The target was aminodeoxychorismate lyase, an enzyme of folate biosynthesis. The binding site lay mainly along its C-terminal helix, and the binder was a 64-residue minibinder with two helices.

Target sequence: MSRTFYVNGDFVAEENAKISVLDRGFLFADAVYEVSTVLKGKLIDNKAHLKRLARSMSELSMAPPCSEAEIEAAQLELIKLNELDEGLLYLQVSRGVADRDFAYPAKSKSSLVMFTQVKNLLNSPMAEQGLHVISIPDMRWKRRDIKTVGLLAPSMGKQAALDAGVHDAWMVEDGLVTEGTSNNAYIVTKDRKIQTRHLGHEILSGITRHAVLKFAAEAGYTIVEEPFTIEAARQASEAFITSASTFVMPVVNIDGVELGDGKPGPVSKQLRLIYIKAALEHQDL

Starting binder sequence: SDEISKEIDKLLRMLIALFKANAELSDESGSDDGSSKEIRKRNQEMMDELEKMIMELLIEKVRQ

Modelled complex:
């Protein structure tokens, strides 16, 4: 059975899910997006995701396509229509259709599209193996705190990792790690502190990041929100990433340098288990 | 479901306590202290088992 898509108020079959070629999301990447985790048919942390969507639109002076309640209702209907048990719900808001001009149109109606993806999130083989990453220059624009669809630079980075025979890339600016291609980056120092870059314009304010840092603090871990060098990362006891699609995922090799014994470390594994439990029990973390 | 959740909480608390106990043993003793090394090895084996048990219970929780 083909997936149902949401396009501007309509639930349509995949072959009919289309947007205008003059949609500014297509021409300019003038669009923002969110990816919500679905577990047991329920959206996880979706209030936080929709709050961040509202901020993203506000930062770009982009009119909401409809109310937040209407967005949530459409998300739930799409999950029902696609019978999604475990996976991801993607949504995107663009500034909409207008004749090509660099300036924002004086009048436009924002476009809203959604689709689902079936994914095996809980039982991921990579959680047993751990990720290998390479470091790359961060070639993104300066406002990475806005979750735009301008994702060519991260996509190039992910592809460079795959071409190098590894799983992902960590982006580096001025010798300091910013984040992974689709995730926030962390190390566990030799004195067992969890270090991750503080929030600012240089990285995305991750929804999973917020929950994991809260759980780590509750478990008694010391959190250091400061940038770390790629050299410090290679010397760390453990490393990991967070995202809606990976939860907590261990990183065991950085630029060919093995961390620990080359297997997921204890802090990374504990945080993954803690996060999964919380996500299965509570829709808002 | 409530019973599974409570069991997972109990196991997570044990797992974290064993990790912290091993961290303290490593900080206090020299690297070659045979008694401390044997305790850390036993604690690590228990941690590995707890991790498996917790994941099994999480998968069972999904089925509910």
């Amino acid at each position: 059975m083909s997936r149902t898509f949401y396009v501007n108020g309509d639930f349509v079959a995949e072959e009919n899910a289309k947007i205008s070629v003059l949609d500014r999301g297509f021409l300019f990447a003038d669009a923002v997006y969110e990816v919500s985790t679905v577990l047991k048919g329920k959206l996880i942390d979706n209030k936080a995701h929709l709050k961040r969507l509202a901020r993203s639109m506000s930062e770009l002076s982009m009119a909401p396509p409809c109310s937040e309640a209407e967005i949530e209702a459409a998300q739930l209907e799409l999950i029902k229509l696609n019978e999604l048990d475990e996976g991801l719900l993607y949504l995107q808001v663009s500034r909409g259709v207008a004749d090509r001009d660099f300036a924002y149109p004086a009048k436009s109606k924002s476009s809203l599209v959604m689709f689902t993806q079936v994914k095996n999130l809980l039982n991921s083989p990579m959680a047993e193996q751990g990720l290998h990453v390479i470091s790359i220059p961060d070639m993104r624009w300066k406002r990475r705190d806005i979750k735009t669809v301008g994702l060519l630079a991260p996509s190039m980075g992910k592809q460079a990792a795959l071409d190098a025979g590894v799983h992902d890339a960590w982006m580096v600016e001025d010798g300091l790690v910013t984040e992974g291609t689709s995730n926030n980056a962390y190390i566990v120092t030799k004195d067992r502190k969890i270090q991750t870059r503080h929030l600012g314009h240089e990285i995305l304010s991750g929804i999973t990041r917020h929950a994991v840092l809260k759980f780590a603090a509750e478990a008694g871990y010391t959190i250091v929100e400061e940038p770390f060098t790629i050299e410090a990362a290679r010397q760390a006891s453990e490393a990991f990433i967070t995202s809606a699609s990976t939860f907590v995922m261990p990183v065991v090799n950085i630029d060919g340098v093995e961390l620990g014994d080359g297997k997921p470390g204890p802090v990374s594994k504990q945080l993954r288990l803690i996060y999964i439990k919380a996500a299965l029990e509570h829709q808002d973390l | 479901s409530d019973e599974i959740s409570k069991e997972i909480d109990k196991l997570l608390r044990m797992l974290i306590a064993l990790f912290k106990a091993n961290a303290e043993l490593s900080d206090e003793s020299g690297s070659d202290d045979g008694s401390s090394k044997e305790i850390r090895k036993r604690n690590q084996e228990m941690m590995d088992e707890l991790e498996k048990m917790i994941m099994e219970l999480l998968i069972e929780k999904v089925r509910q």

The target helix presented P266, V267, L273, I274, I276 and L280 among the polar K269, Q270, K277 and E281. Target residues R192, A219 and Y221 bordered one end of the site, and K40, L122 and N123 the other. All structures and outcomes were computed, and none was tested experimentally. Each variant was built on the running best, initially the starting binder, and compared with it.

The substitution V62->A shifted predicted binding upward. Near the end of the binder's second helix, valine had touched target L122 and L280. Alanine kept only L280, while binder M55 reached L122 instead. The smaller side chain may have let the helix settle differently, although a hydrogen bond from binder S5 to target K277 and a salt bridge from binder K61 to target E281 were lost. This variant became the running best.

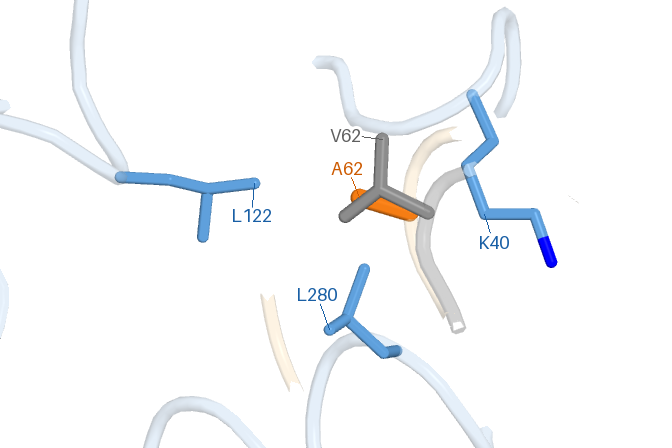
V62->A is shown with target K40, L122 and L280, with the old side chain in gray, the new one in orange and target residues in blue. Here and below, any dashes link polar atoms that lie close in one sampled model; the text follows the consensus of the predictions, so the two can differ.

L12->F left the modelled hold on the target looser. In the first helix, leucine had rested against target I274, and phenylalanine extended to L273 and K277 as well. However, binder S5, F19 and K20 lost contacts with target E281, R192 and A219, respectively, suggesting that the bulky ring displaced its own helix.

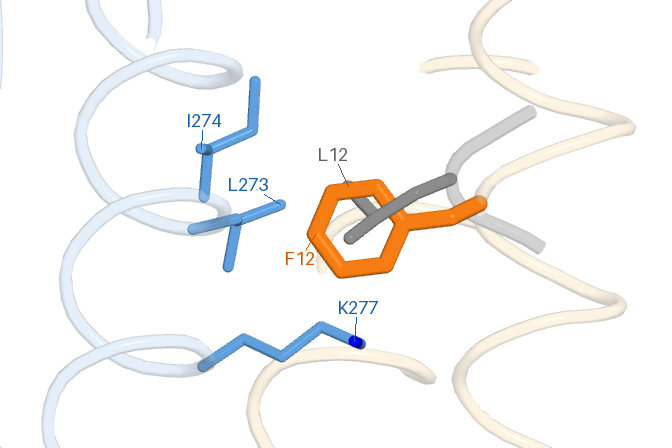
L12->F is shown with target L273, I274 and K277.

The S5->E variant was expected to bind less tightly than the running best. Serine, early in the first helix, had hydrogen-bonded to target E281. Glutamate put a negative charge beside that acidic residue, and binder D9 also ended up near it, making repulsion a likely cause.

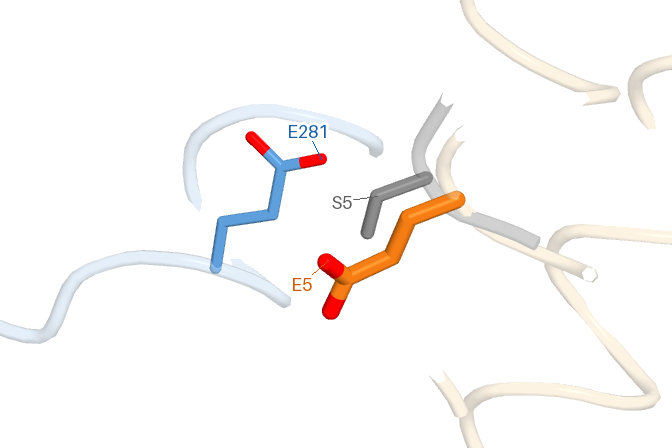
S5->E is shown with target E281.

A23->N had a neutral influence on predicted binding and was not retained. Asparagine lay against target R192, as alanine had, without adding a hydrogen bond. Binder F19 lost its own contact with R192, at no evident net cost.

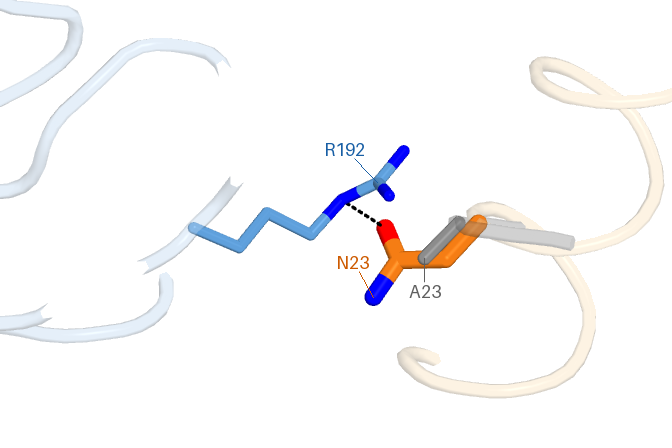
A23->N is shown with target R192.

With D27->Y, computed binding came out weaker. Aspartate, late in the first helix, had formed a salt bridge with target R192, whereas tyrosine made no lasting contact with the target. No other contacts changed, which pointed to the missing charge pair as the cause.

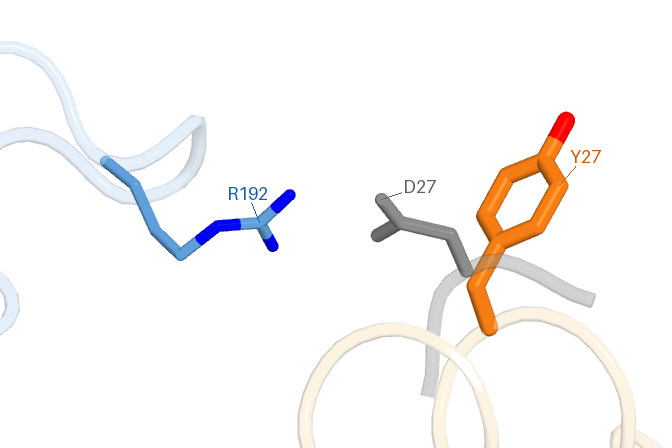
D27->Y is shown with target R192.

K6->R + I16->F + G34->P moved predicted binding in neither direction and was not kept. Binder positions 6 and 34 stayed clear of the target. Isoleucine 16 had only grazed target A219, Q270 and I274, while phenylalanine sat more fully against the latter two. Neither this contact nor new salt bridges from binder D48 and K61 produced a net gain.

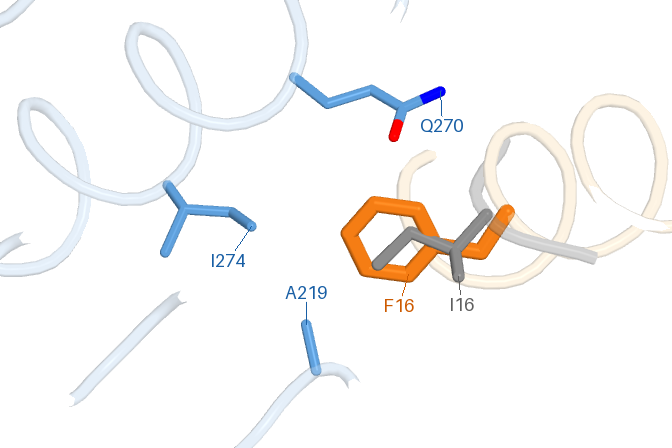
I16->F is shown with target A219, Q270 and I274.

S5->D + A23->L + I59->L loosened the predicted hold on the target. Binder L23 kept the contact with target R192, and L59 turned a marginal approach to target L122 and N123 into a closer one. D5, however, replaced the hydrogen bond to target E281 with a like-charge encounter. The parallel with S5->E made this the likeliest liability, though it was not isolated.

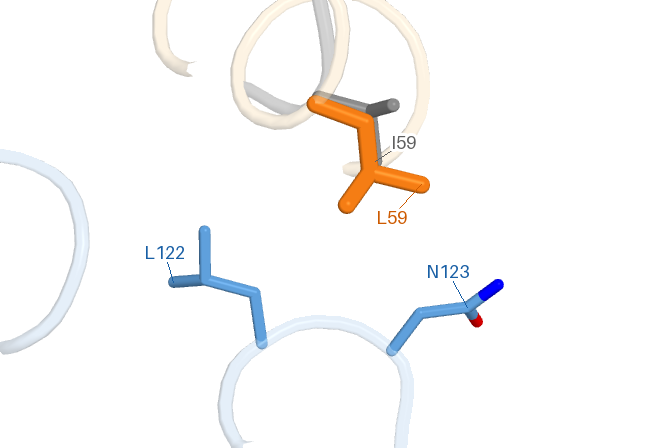
I59->L is shown with target L122 and N123.

The D48->E variant was expected to bind about as tightly as the running best. In the second helix, aspartate had only skirted target K269, and the longer glutamate did the same. Extra reach alone did not establish a salt bridge.

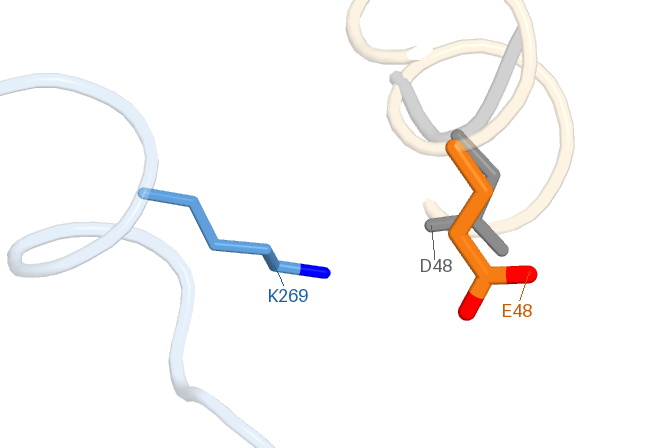
D48->E is shown with target K269.

D48->V was neutral for modelled binding. Valine removed both the charge and the faint contact with target K269, implying that position 48 contributed little in this design. Neither substitution at this position was carried forward.

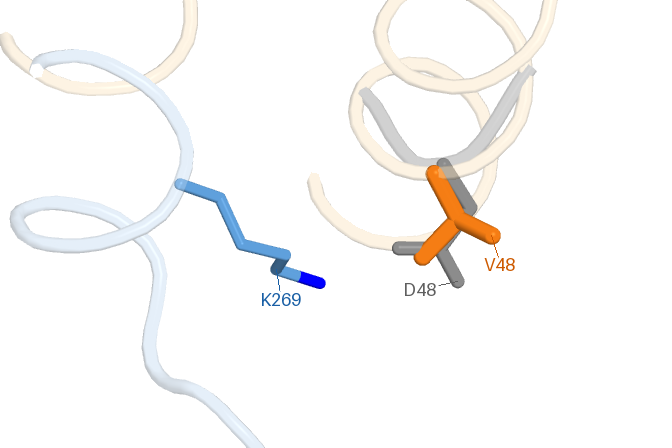
D48->V is shown with target K269.

With E51->Q, predicted binding came out weaker. Glutamate, in the middle of the second helix, had lain against target K269 and L273 and formed a salt bridge with K269. Glutamine preserved the packing but offered only a hydrogen bond. Giving up the charge pair without covering more surface probably accounted for the decline, which a new bridge from binder D48 to K269 did not offset.

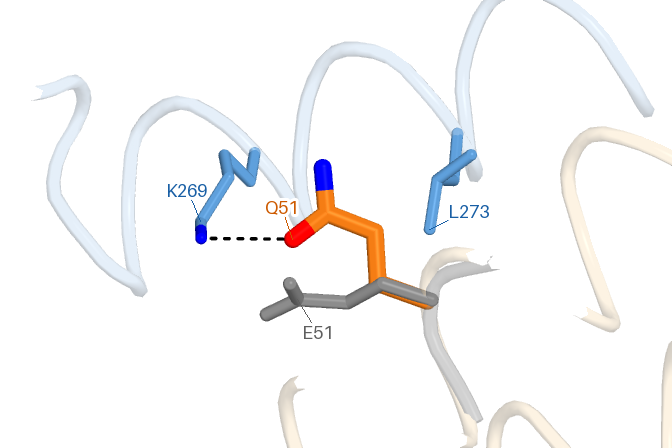
E51->Q is shown with target K269 and L273.

S5->D + F19->H + K41->A sent computed binding downward. Binder F19 had spanned target R192, Y221, P266, V267 and Q270. The more polar histidine hydrogen-bonded to Y221 and Q270 but gave up R192 and V267. D5 again sat near target E281, and position 41 stayed outside the interface. Charge repulsion, reduced nonpolar packing or both could have been responsible.

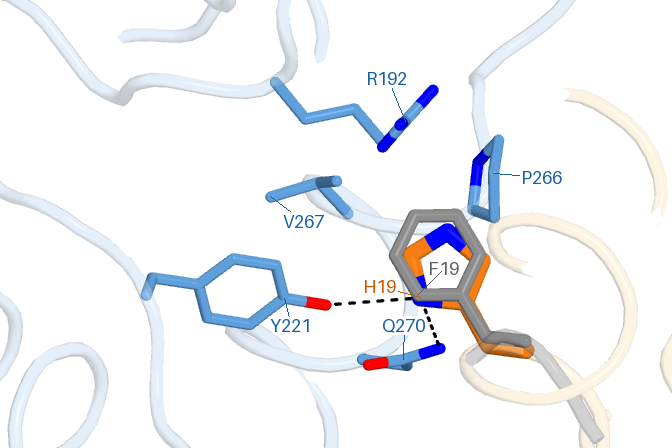
F19->H is shown with target R192, Y221, P266, V267 and Q270.

L12->I + I54->V + L58->N left the modelled hold far looser, and the binder adopted a different pose. Binder L58 had nestled among target L273, I276, K277 and L280. Asparagine instead lay by G220 and Y221 and hydrogen-bonded to the A219 backbone. Binder position 12 moved from target I274 to P266 and Q270, and position 54 left L273. Trimming nonpolar side chains probably undid the original fit, but no single substitution could be blamed.

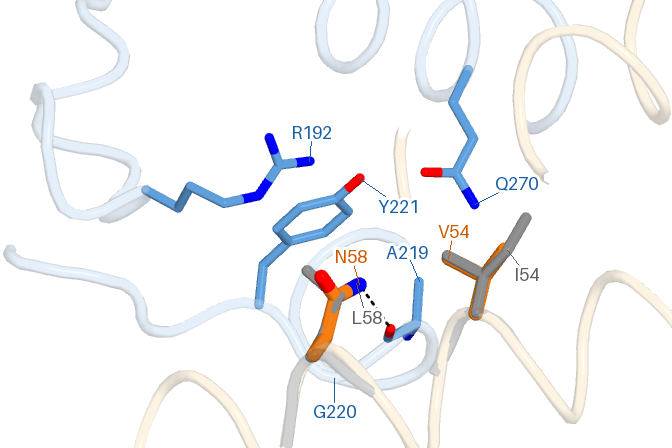
L58->N and I54->V are shown with target R192, A219, G220, Y221 and Q270, with the old binder superimposed on the new pose.

The F19->L variant was expected to bind less tightly. Leucine retained target P266, V267 and Q270 but no longer reached R192 or Y221. Since leucine is also hydrophobic, the result suggested that this patch needed the breadth of the phenyl ring.

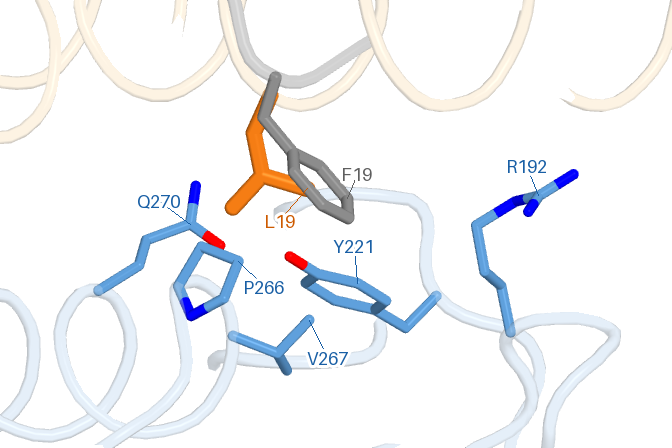
F19->L is shown with target R192, Y221, P266, V267 and Q270.

K6->R + I16->F + L25->V disfavored predicted binding. Binder F16 now lay against target Y221, and binder L12 lost target I274. Positions 6 and 25 did not engage the target. K6->R + I16->F had been tolerated alongside G34->P, so an indirect effect of valine, a poorer helix former than leucine, was possible, but the contacts did not settle the cause.

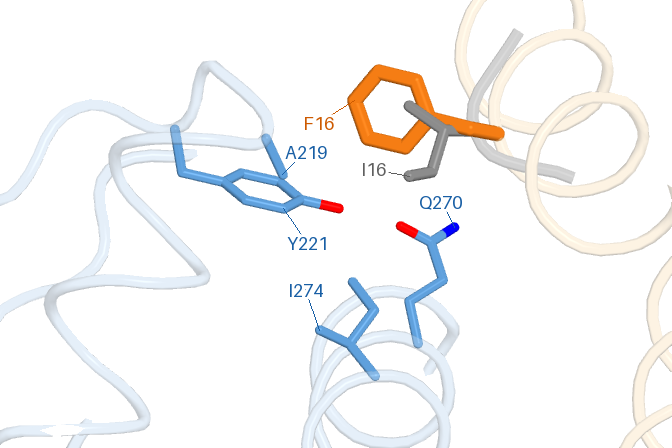
I16->F is shown with target A219, Y221, Q270 and I274.

With L15->S + I16->Q + E51->F, computed binding came out stronger. Binder S15 exchanged leucine's nonpolar contact with target Q270 for a hydrogen bond, and Q16 settled against the same residue. F51 gave up the salt bridge to target K269 but spread across P266, K269, Q270 and L273.

Binder D48 paired with K269 instead, and the S5 hydrogen bond to target K277 and the K61 salt bridge to target E281 returned. Unlike glutamine at position 51, the ring covered new surface, which may have compensated for the lost charge. The gain belonged to the substitutions as a set, and all three entered the running best.

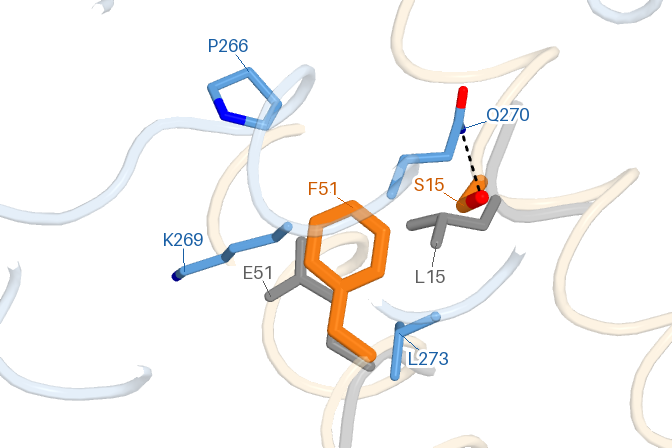
E51->F and L15->S are shown with target P266, K269, Q270 and L273.

L58->E drove predicted binding sharply downward. Leucine had filled the largely nonpolar patch formed by target L273, I276, K277 and L280, and with glutamate the binder could not be placed reliably on the target. Burying a carboxylate there would probably be costly despite the nearby lysine, consistent with the earlier variant carrying asparagine at this position.

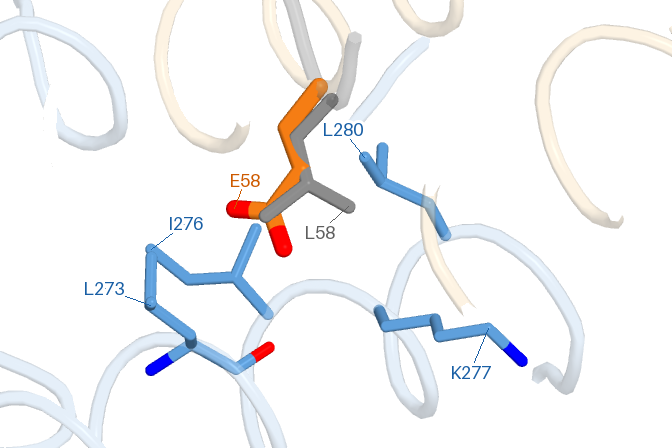
L58->E is shown with target L273, I276, K277 and L280.

A23->N + S26->R + I59->L left the modelled hold about as it was and was not retained. Binder N23 again touched target R192 while F19 lost that contact, and R26 did not engage the target. L59 sat closer to target N123 than isoleucine had, without a net benefit.

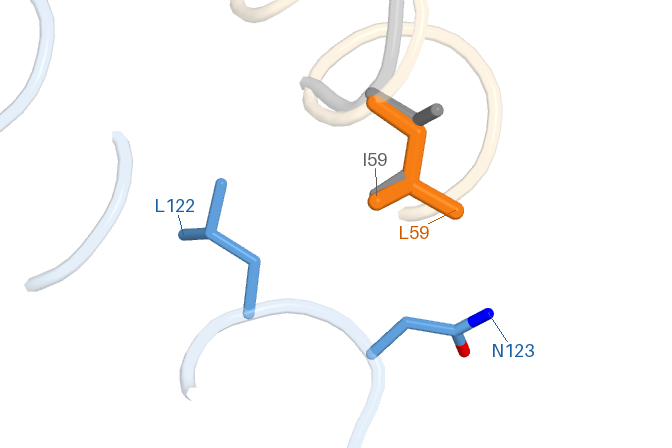
I59->L is shown with target L122 and N123.

The best design overall carried L15->S + I16->Q + E51->F + V62->A. It was predicted to bind better than the starting binder, with a confidently modelled interface.

Final binder sequence: SDEISKEIDKLLRMSQALFKANAELSDESGSDDGSSKEIRKRNQEMMDELFKMIMELLIEKARQ

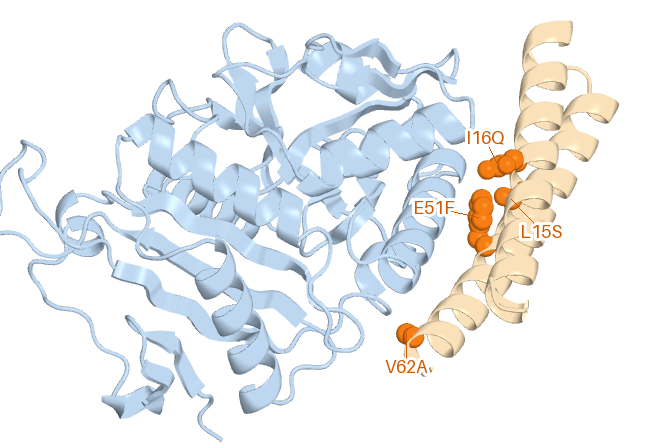
The final complex is shown with the target in pale blue, the binder in pale orange and the side chains that differ from the start as orange spheres.

Overall, the predictions favored a nonpolar core along the target's C-terminal helix, flanked by complementary polar groups. The main anchors were binder L58, set among target L273, I276, K277 and L280, and binder F19, reaching target R192, Y221, P266 and V267. Binder I54 and M55 added hydrophobic cover over target L273. Leucine was preferred to phenylalanine at position 12, and alanine to valine at position 62. Phenylalanine at 51 was favored as part of a set with polar S15 and Q16, all three meeting target Q270.

At the edges, the predictions favored a neutral hydrogen-bonding residue at binder position 5, beside target E281, and an acidic one at position 27, opposite target R192. Binder D9, D48 and K61 supplied further salt bridges, although position 48 had tolerated valine while E51 was present. The changes disfavored in the models were an acid at position 5, a charged or polar residue at 58, a smaller side chain at 19, extra bulk at 12, and removal of the charge at 27 or 51 with no new packing in return. Added contacts alone did not reliably improve predicted binding.